The target is an SCP2 domain-containing protein from Eubacteriales, possibly a single domain of it.

Target sequence: MVSSDFASIYKAVRERVSKASFPNLFMATQITIDEAYPMYVRVEEGEAEVAPYEYNDASFYIDAKAADFCRILNGKKSVYDGIADGSVRINGDAQRAIIFVKAVFG

Starting binder: SPPAEISEDQAQRAFLAILRAYDELAAAGRPTLAAFIRAVERLYREYRNPAMREFLERFLRSLREQERRERRRRQ

Computed backbone of the complex, before any changes:
Amino acid sequence: MVSSDFASIYKAVRERVSKASFPNLFMATQITIDEAYPMYVRVEEGEAEVAPYEYNDASFYIDAKAADFCRILNGKKSVYDGIADGSVRINGDAQRAIIFVKAVFG
Amino acid sequence: SPPAEISEDQAQRAFLAILRAYDELAAAGRPTLAAFIRAVERLYREYRNPAMREFLERFLRSLREQERRERRRRQ
Repeated sequence: MVSSDFASIYKAVRERVSKASFPNLFMATQITIDEAYPMYVRVEEGEAEVAPYEYNDASFYIDAKAADFCRILNGKKSVYDGIADGSVRINGDAQRAIIFVKAVFG
Repeated sequence: SPPAEISEDQAQRAFLAILRAYDELAAAGRPTLAAFIRAVERLYREYRNPAMREFLERFLRSLREQERRERRRRQ
């Protein structure tokens, strides 16, 4: 299962993205864990790239608390509950963010 | 007075409402762009807060532009 350290969270995000389908999506997002540890997901023509780095000028940004995000990745908490309680915050291009969230966490 | 600027908490609330609306359409087997636009229009009418309404208006503008682009491609 996913533990709450960044490396474990990063690997889990990579795995989910690799299994997701992104038809007709062109986007980049930066996911920052605990306001300190970034990763990005870039999607172009159905192909995704995930790397543990900041992304300049992302389409939208996800800021998440490690403990809650870990629970979401383990299926112990819904992404909707994370957004509702503020443990997952999403800012930027809402349309692309909705598509991404549904594909990866839906 | 200055125009309403949406707070992060208000944006999160609007985003969550939009996500839930989309999920309901998908569960009903009707996640077309047109149906989604109508669902977000309903949300717009339900909120009274000017910043929330402005956020939803901007989101709707983006969806309607997508709908126009898809219509042009089919021609």

Nothing was measured in the lab; structures and outcomes alike are computed predictions.

Carrying Phe15 to Leu, Asp23 to Trp and Ser62 to Asn, the binder was predicted to attach less firmly than the starting design, our first reference. On its first helix, Phe15 had lain against a hydrophobic target patch including Ile83, Ile90 and Ile98, while Asp23 formed a salt bridge with target Lys102. Ser62, on the third helix, had hydrogen-bonded to target Gln95. The variant could not be placed reliably, and no single mutation could be blamed.

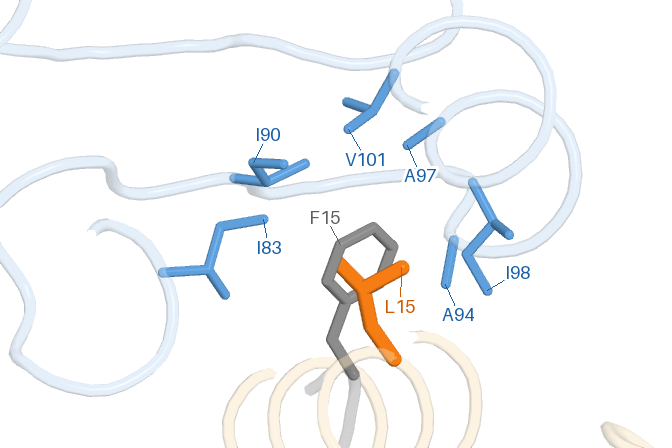
Phe15 to Leu near Ile83, Ile90 and Ile98, with the old side chain gray, the new one orange and target residues blue. Only one of the repeated predictions is pictured each time, with dashes for its possible hydrogen bonds; the description keeps to bonds found in a majority of the models.

The bottom line on Glu8 to Asp was much better predicted binding, and it became the reference. This first-helix glutamate had only grazed target Arg89 and Asn91, and the shorter aspartate made no lasting contact. Elsewhere, binder Ala4 gained a backbone hydrogen bond to target Ala94, and binder Glu5 and Ile6 settled against target Gly92 and Ile90, while some first-helix packing was lost. The benefit may therefore have been indirect.

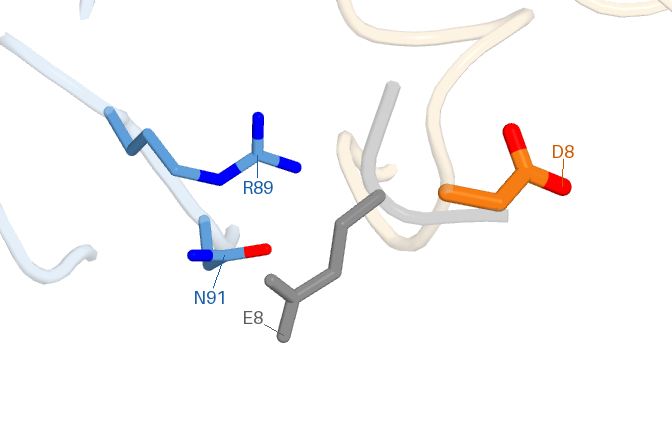
Glu8 to Asp beside target Arg89 and Asn91.

When Leu16 to Ala, Leu19 to Gln and Phe36 to Ile were introduced, the predicted complex was far weaker, with no dependable pose. The two first-helix leucines had covered target Tyr80, Ile83, Ala84, Ile98 and Val101, whereas Phe36, on the second helix, only brushed Ile98. Shrinking one leucine and making the other polar probably left that greasy surface poorly matched.

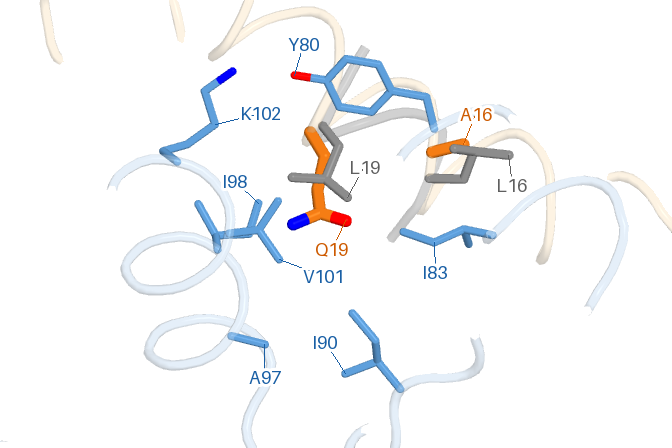
Leu19 to Gln and Leu16 to Ala, overlaid on the earlier pose, near target Tyr80, Ile83 and Ile98.

For predicted binding, the variant with Gln12 to Asn, Leu19 to Met and Tyr22 to Leu was an improvement, and all three first-helix mutations were kept. Gln12 had hydrogen-bonded to the target backbone at Ile90; the shorter Asn12 also bonded to it at Ile83 and Val88. Flexible Met19 added Ile83 to the leucine's target contacts, and Leu22 lay against target Lys102 as the tyrosine had. Binder Asp8 gained a salt bridge to target Arg89, though the new N-terminal contacts disappeared. Credit could not be apportioned.

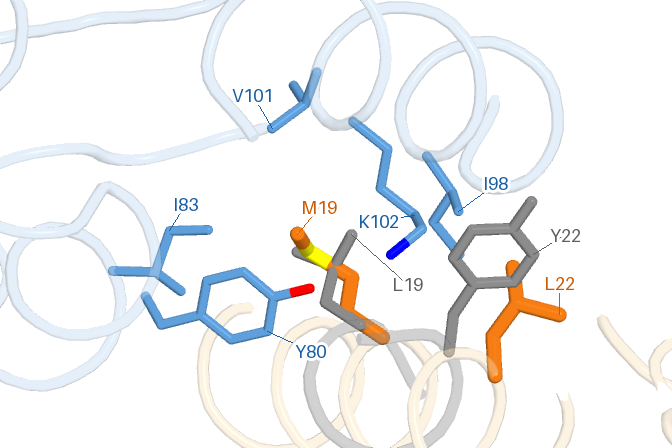
Leu19 to Met and Tyr22 to Leu near target Tyr80, Ile83 and Lys102.

Set against this new reference, Asp8 to Glu, Asn12 to Gln, Ile18 to Val and Glu57 to Arg together underperformed in the prediction. Position 8 lost its salt bridge to target Arg89, although binder Asp9 picked one up. Gln12 held the target backbone only at Ile90, and the smaller Val18 scarcely reached target Ile98. Position 57, on the third helix, stayed clear of the target. Side-chain length along the first helix seemed to matter.

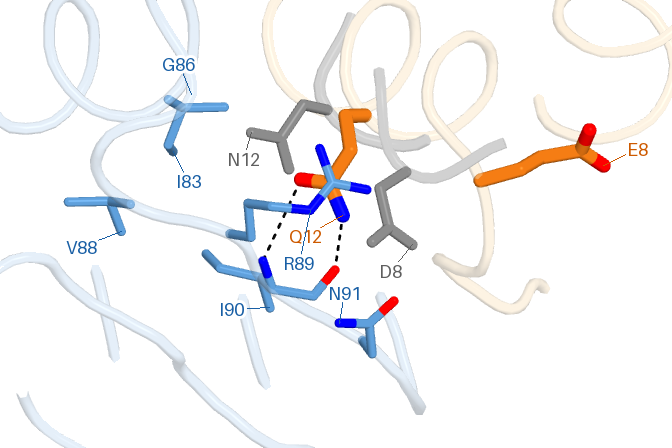
Asn12 to Gln and Asp8 to Glu near target Ile83, Val88, Arg89 and Ile90.

With Phe55 to Val, the binder was expected to attach much less firmly. This third-helix ring had made only a glancing contact with target Ala94, which valine lost. That hardly explains so large a drop; perhaps the ring also braced the binder's own helices.

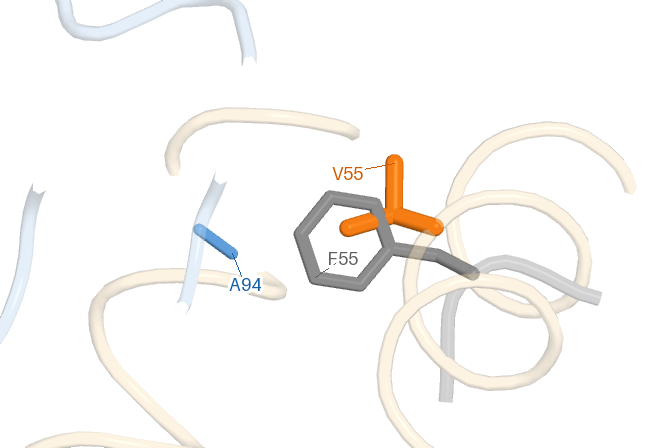
Phe55 to Val beside target Ala94.

The verdict on Asp9 to Arg was essentially unaffected predicted binding, so the reference stood. Neither side chain at this first-helix position engaged the target steadily, which may be why reversing the charge mattered little, although binder Asp8 gained a hydrogen bond to target Asn91.

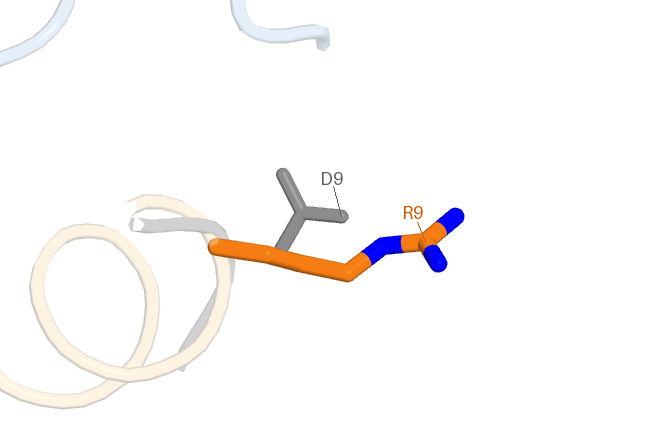
Asp9 to Arg, with no target residue close enough to draw.

Once Asp23 to Trp was introduced alone, the modelled complex was much weaker. The aspartate had hydrogen-bonded to target Tyr80 and paired with Lys102. A bulky, uncharged indole cannot stand in for that carboxylate, and no reliable pose emerged.

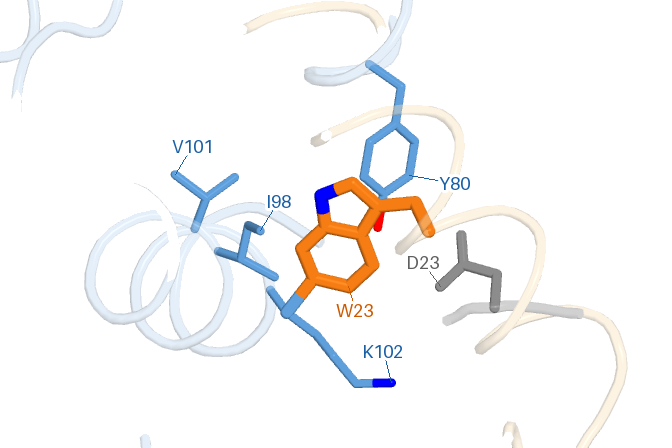
Asp23 to Trp near target Tyr80 and Lys102.

Predicted binding of the variant with Phe15 to Leu, Met19 to Val, Asp23 to Tyr and Leu63 to Tyr was severely impaired, and its position was uncertain. Phe15 and Met19 had shared the target's hydrophobic patch, and third-helix Leu63 had rested on target Gln95. Losing the Asp23 salt bridge might have sufficed, though the smaller side chains at 15 and 19 could have contributed.

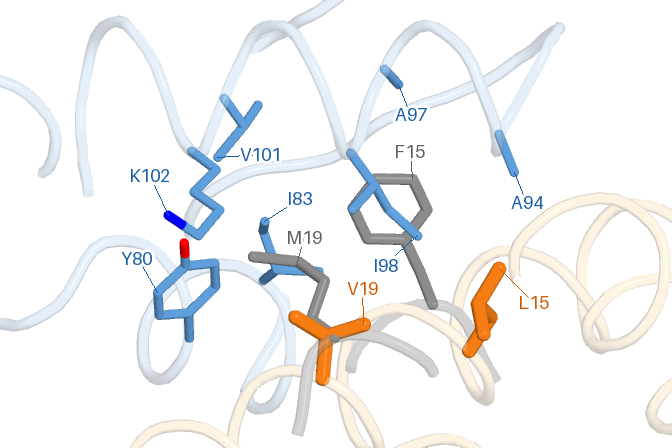
Met19 to Val and Phe15 to Leu near target Tyr80, Ile83 and Ile98.

The combination of Asn12 to Thr, Asp23 to Glu, Phe55 to Tyr and Phe59 to Tyr fell far below the reference in predicted binding and gave no trustworthy pose. Threonine removed the amide that had bonded to the target backbone, and glutamate kept the charge at 23 but lengthened its reach. Both third-helix rings gained hydroxyls, including Phe59, which had lain on target Ala94, Gln95 and Ile98. Each change looked modest, and their effects could not be separated.

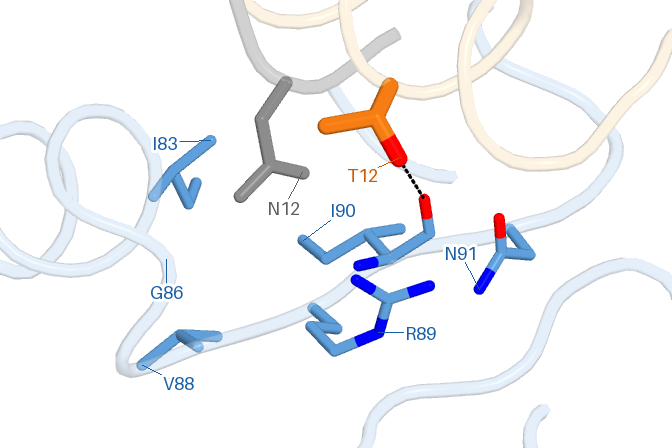
Asn12 to Thr near target Ile83, Val88 and Ile90.

Bearing Asp23 to Leu, the binder was predicted to hold far less firmly, again without a settled pose. Leucine is close to aspartate in shape but can neither hydrogen-bond to target Tyr80 nor pair with Lys102. Taken with the tryptophan result, this pointed to lost polar interactions more than to bulk.

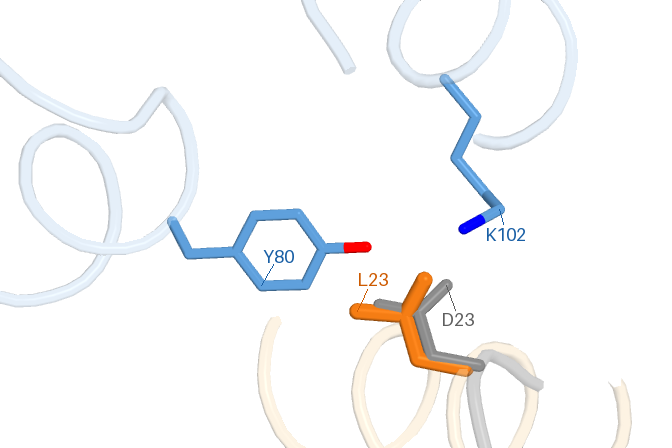
Asp23 to Leu, overlaid on the earlier pose, beside target Tyr80 and Lys102.

The net result of Asp9 to Arg, Ala11 to Arg, Phe15 to Leu and Glu65 to Arg was improved predicted binding, and this became the reference. On the first helix, Arg11 reached target Asn91, which alanine had not. Leu15 kept target Ile90, Ala94 and Ile98 but gave up Ile83 and Ala97, and binder Asn12 lost its bond to Ile90. Arg9 and third-helix Arg65 made no stable contact. The source of the gain was unresolved, but Leu15 was evidently tolerated; both earlier variants carrying it had also lost Asp23.

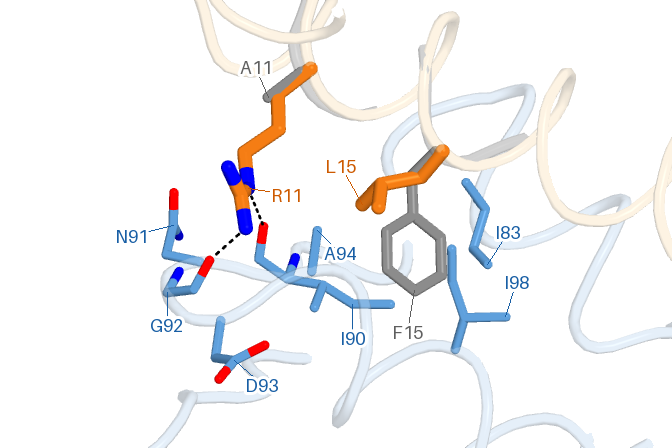
Phe15 to Leu and Ala11 to Arg near target Ile90, Asn91, Ala94 and Ile98.

When Arg11 to Ser, Asn12 to Glu and Ile18 to Ala went in, the computed complex was much weaker. Ser11 lost target Asn91, and Ala18 hardly reached Ile98. Glu12 formed a salt bridge with target Arg89 and bonded to the Ile90 backbone, but gave up the bonds to Ile83 and Val88. Neither that bridge nor the returning N-terminal contacts apparently made up for the losses, which included packing by binder Leu15 and Met19.

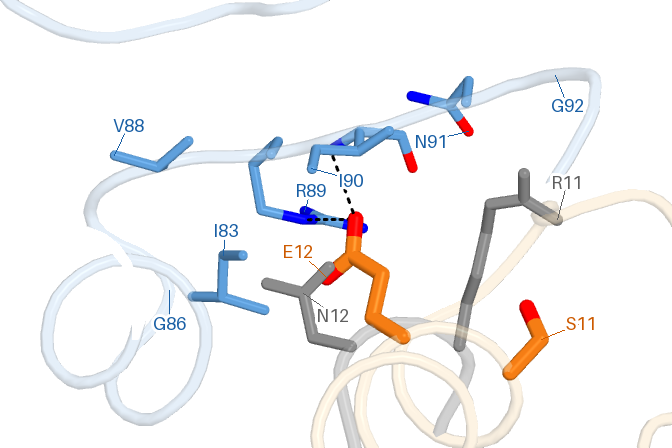
Asn12 to Glu and Arg11 to Ser near target Ile83, Val88, Arg89 and Asn91.

In predicted binding, the variant with Pro2 to Leu, Leu33 to Thr and Arg73 to Ala was impaired. These sat in the binder's N-terminal loop, second helix and third helix, and none held the target before or after. The contacts offered no explanation, though an effect on the binder's fold was possible.

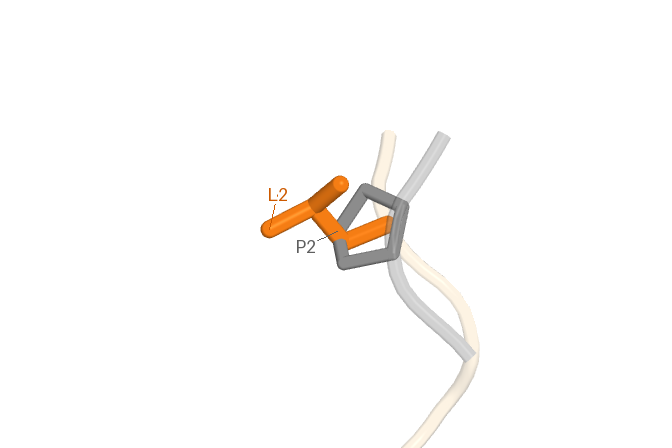
Pro2 to Leu, with no target residue within drawing range.

Compared with the reference, Asp8 to Glu, Arg20 to Lys and Phe59 to Tyr fared far worse in the prediction, leaving no credible pose. Asp8 had been at the fringe of the interface, while first-helix Arg20 had lain against target Tyr80, where a flat guanidinium may suit better than lysine's amine. Tyrosine at 59 again added a hydroxyl to a ring that had rested on a largely nonpolar surface, but its effect was not isolated.

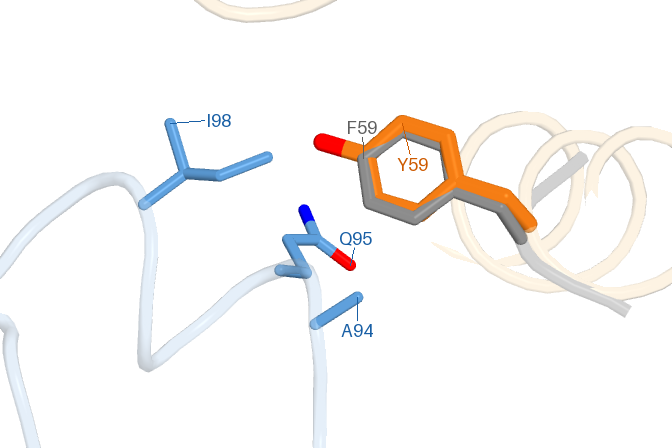
Phe59 to Tyr near target Ala94, Gln95 and Ile98.

Carrying Leu16 to Val, Ile18 to Leu, Leu22 to Tyr and Gln66 to Arg, the binder was expected to attach much more loosely. Val16 traded target Tyr80 for Ile83, while Leu18 and Tyr22 kept their predecessors' partners. On the third helix, Arg66 lost the glutamine's hydrogen bond to target Gln95, and binder Asn12 also let go of target Val88. Several small losses may have added up.

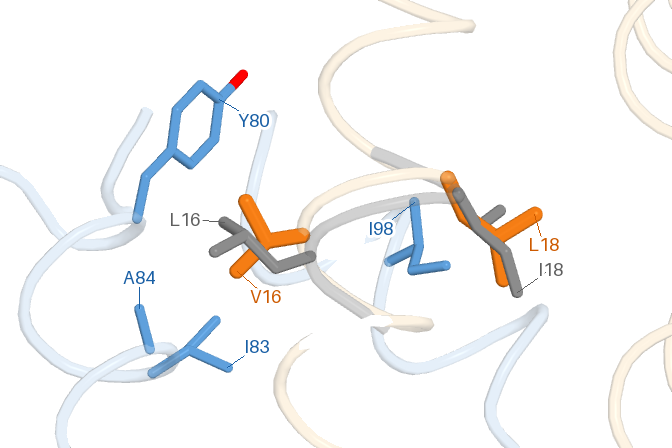
Leu16 to Val and Ile18 to Leu near target Tyr80, Ile83, Ala84 and Ile98.

The upshot of Asp8 to Trp, Leu16 to Phe, Met19 to Ala and Asp23 to Tyr was far poorer predicted binding, with no reliable placement. This step added bulk at the interface edge and where Leu16 had met target Tyr80 and Ala84. It also removed Met19's hydrophobic reach and the Asp23 carboxylate, the latter a likely cause by itself.

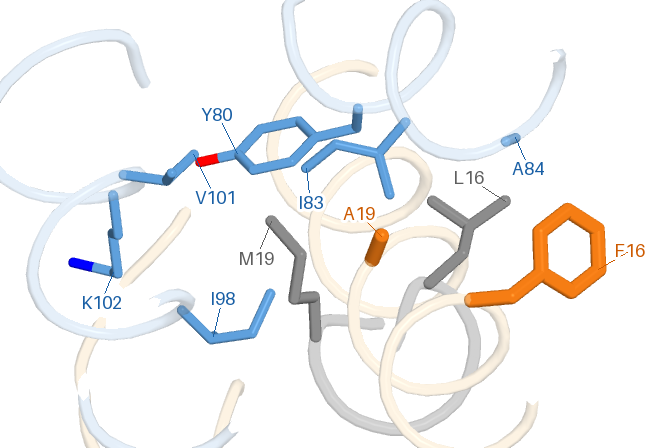
Met19 to Ala and Leu16 to Phe near target Tyr80, Ile83, Ala84 and Ile98.

When Pro2 to Leu, Ala34 to Ser and Glu57 to Arg were introduced, the predicted complex was about the same, and the reference stayed. None of these loop, second-helix and third-helix positions engaged the target either way. This suggested that the earlier loss with Leu2 owed more to Thr33 or Ala73.

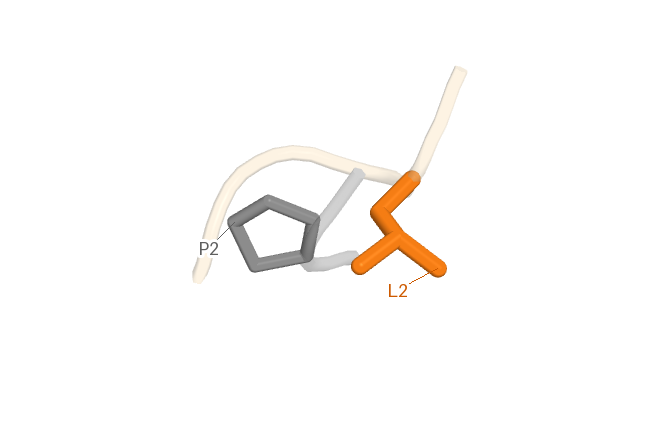
Pro2 to Leu, with the old binder overlaid on the new pose and no target residue near enough to draw.

Predicted binding of the variant with Arg11 to Leu, Leu15 to Arg, Leu16 to Pro and Phe59 to Leu was badly impaired, and no pose was convincing. It replaced the arginine that had reached target Asn91, put a charge where Leu15 had met target Ile90, Ala94 and Ile98, and removed the ring at 59. Proline at 16 would probably also distort the first helix.

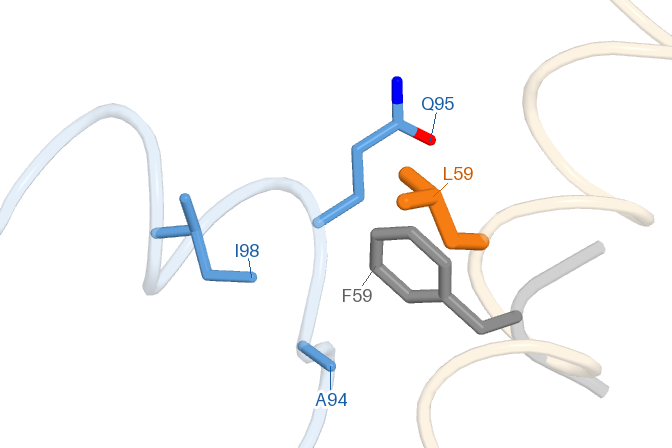
Phe59 to Leu, overlaid on the earlier pose, near target Ala94, Gln95 and Ile98.

The best design came from the twelfth step and carried Asp8, Arg9, Arg11, Asn12, Leu15, Met19, Leu22 and Arg65. It was predicted to bind far better than the start, with a confidently modelled interface.

Final binder: SPPAEISDRQRNRALLAIMRALDELAAAGRPTLAAFIRAVERLYREYRNPAMREFLERFLRSLRRQERRERRRRQ

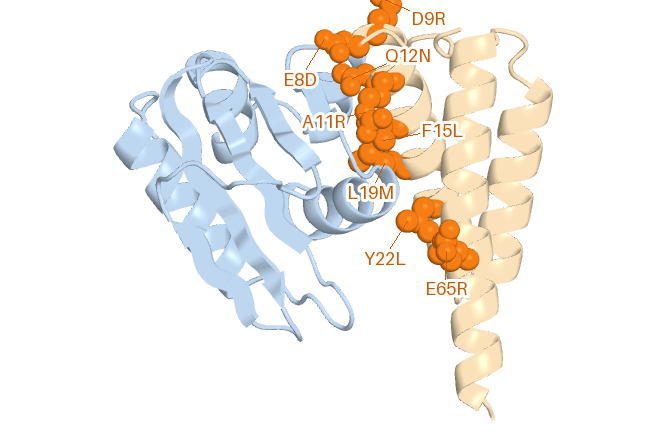
The final complex, with the target pale blue, the binder pale orange and side chains changed from the start as orange spheres.

For this target, the predictions favored a first helix laying nonpolar side chains at 15, 16, 18 and 19 across the target's Tyr80, Ile83, Ala84, Ile90, Ala94 and Ile98, with polar anchors on either side. The clearest anchor was binder Asp23, bonded to target Tyr80 and Lys102. At the other end, the short amide of binder Asn12 suited the target backbone at Ile83 and Val88. Binder Arg11, Arg20 and Leu22 added packing on target Asn91, Tyr80 and Lys102 respectively, and position 8 did better with aspartate than glutamate. On the third helix, the predictions favored keeping Phe55 and Phe59 over target Ala94, with Ser62, Leu63 and Gln66 around target Gln95.

Above all, they argued against replacing Asp23 or shrinking Phe55. Less certainly, since these mutations came in groups, they disfavored small, polar or helix-breaking residues on the hydrophobic face and changes to Asn12 or Phe59. Even positions away from the target were not always free to vary.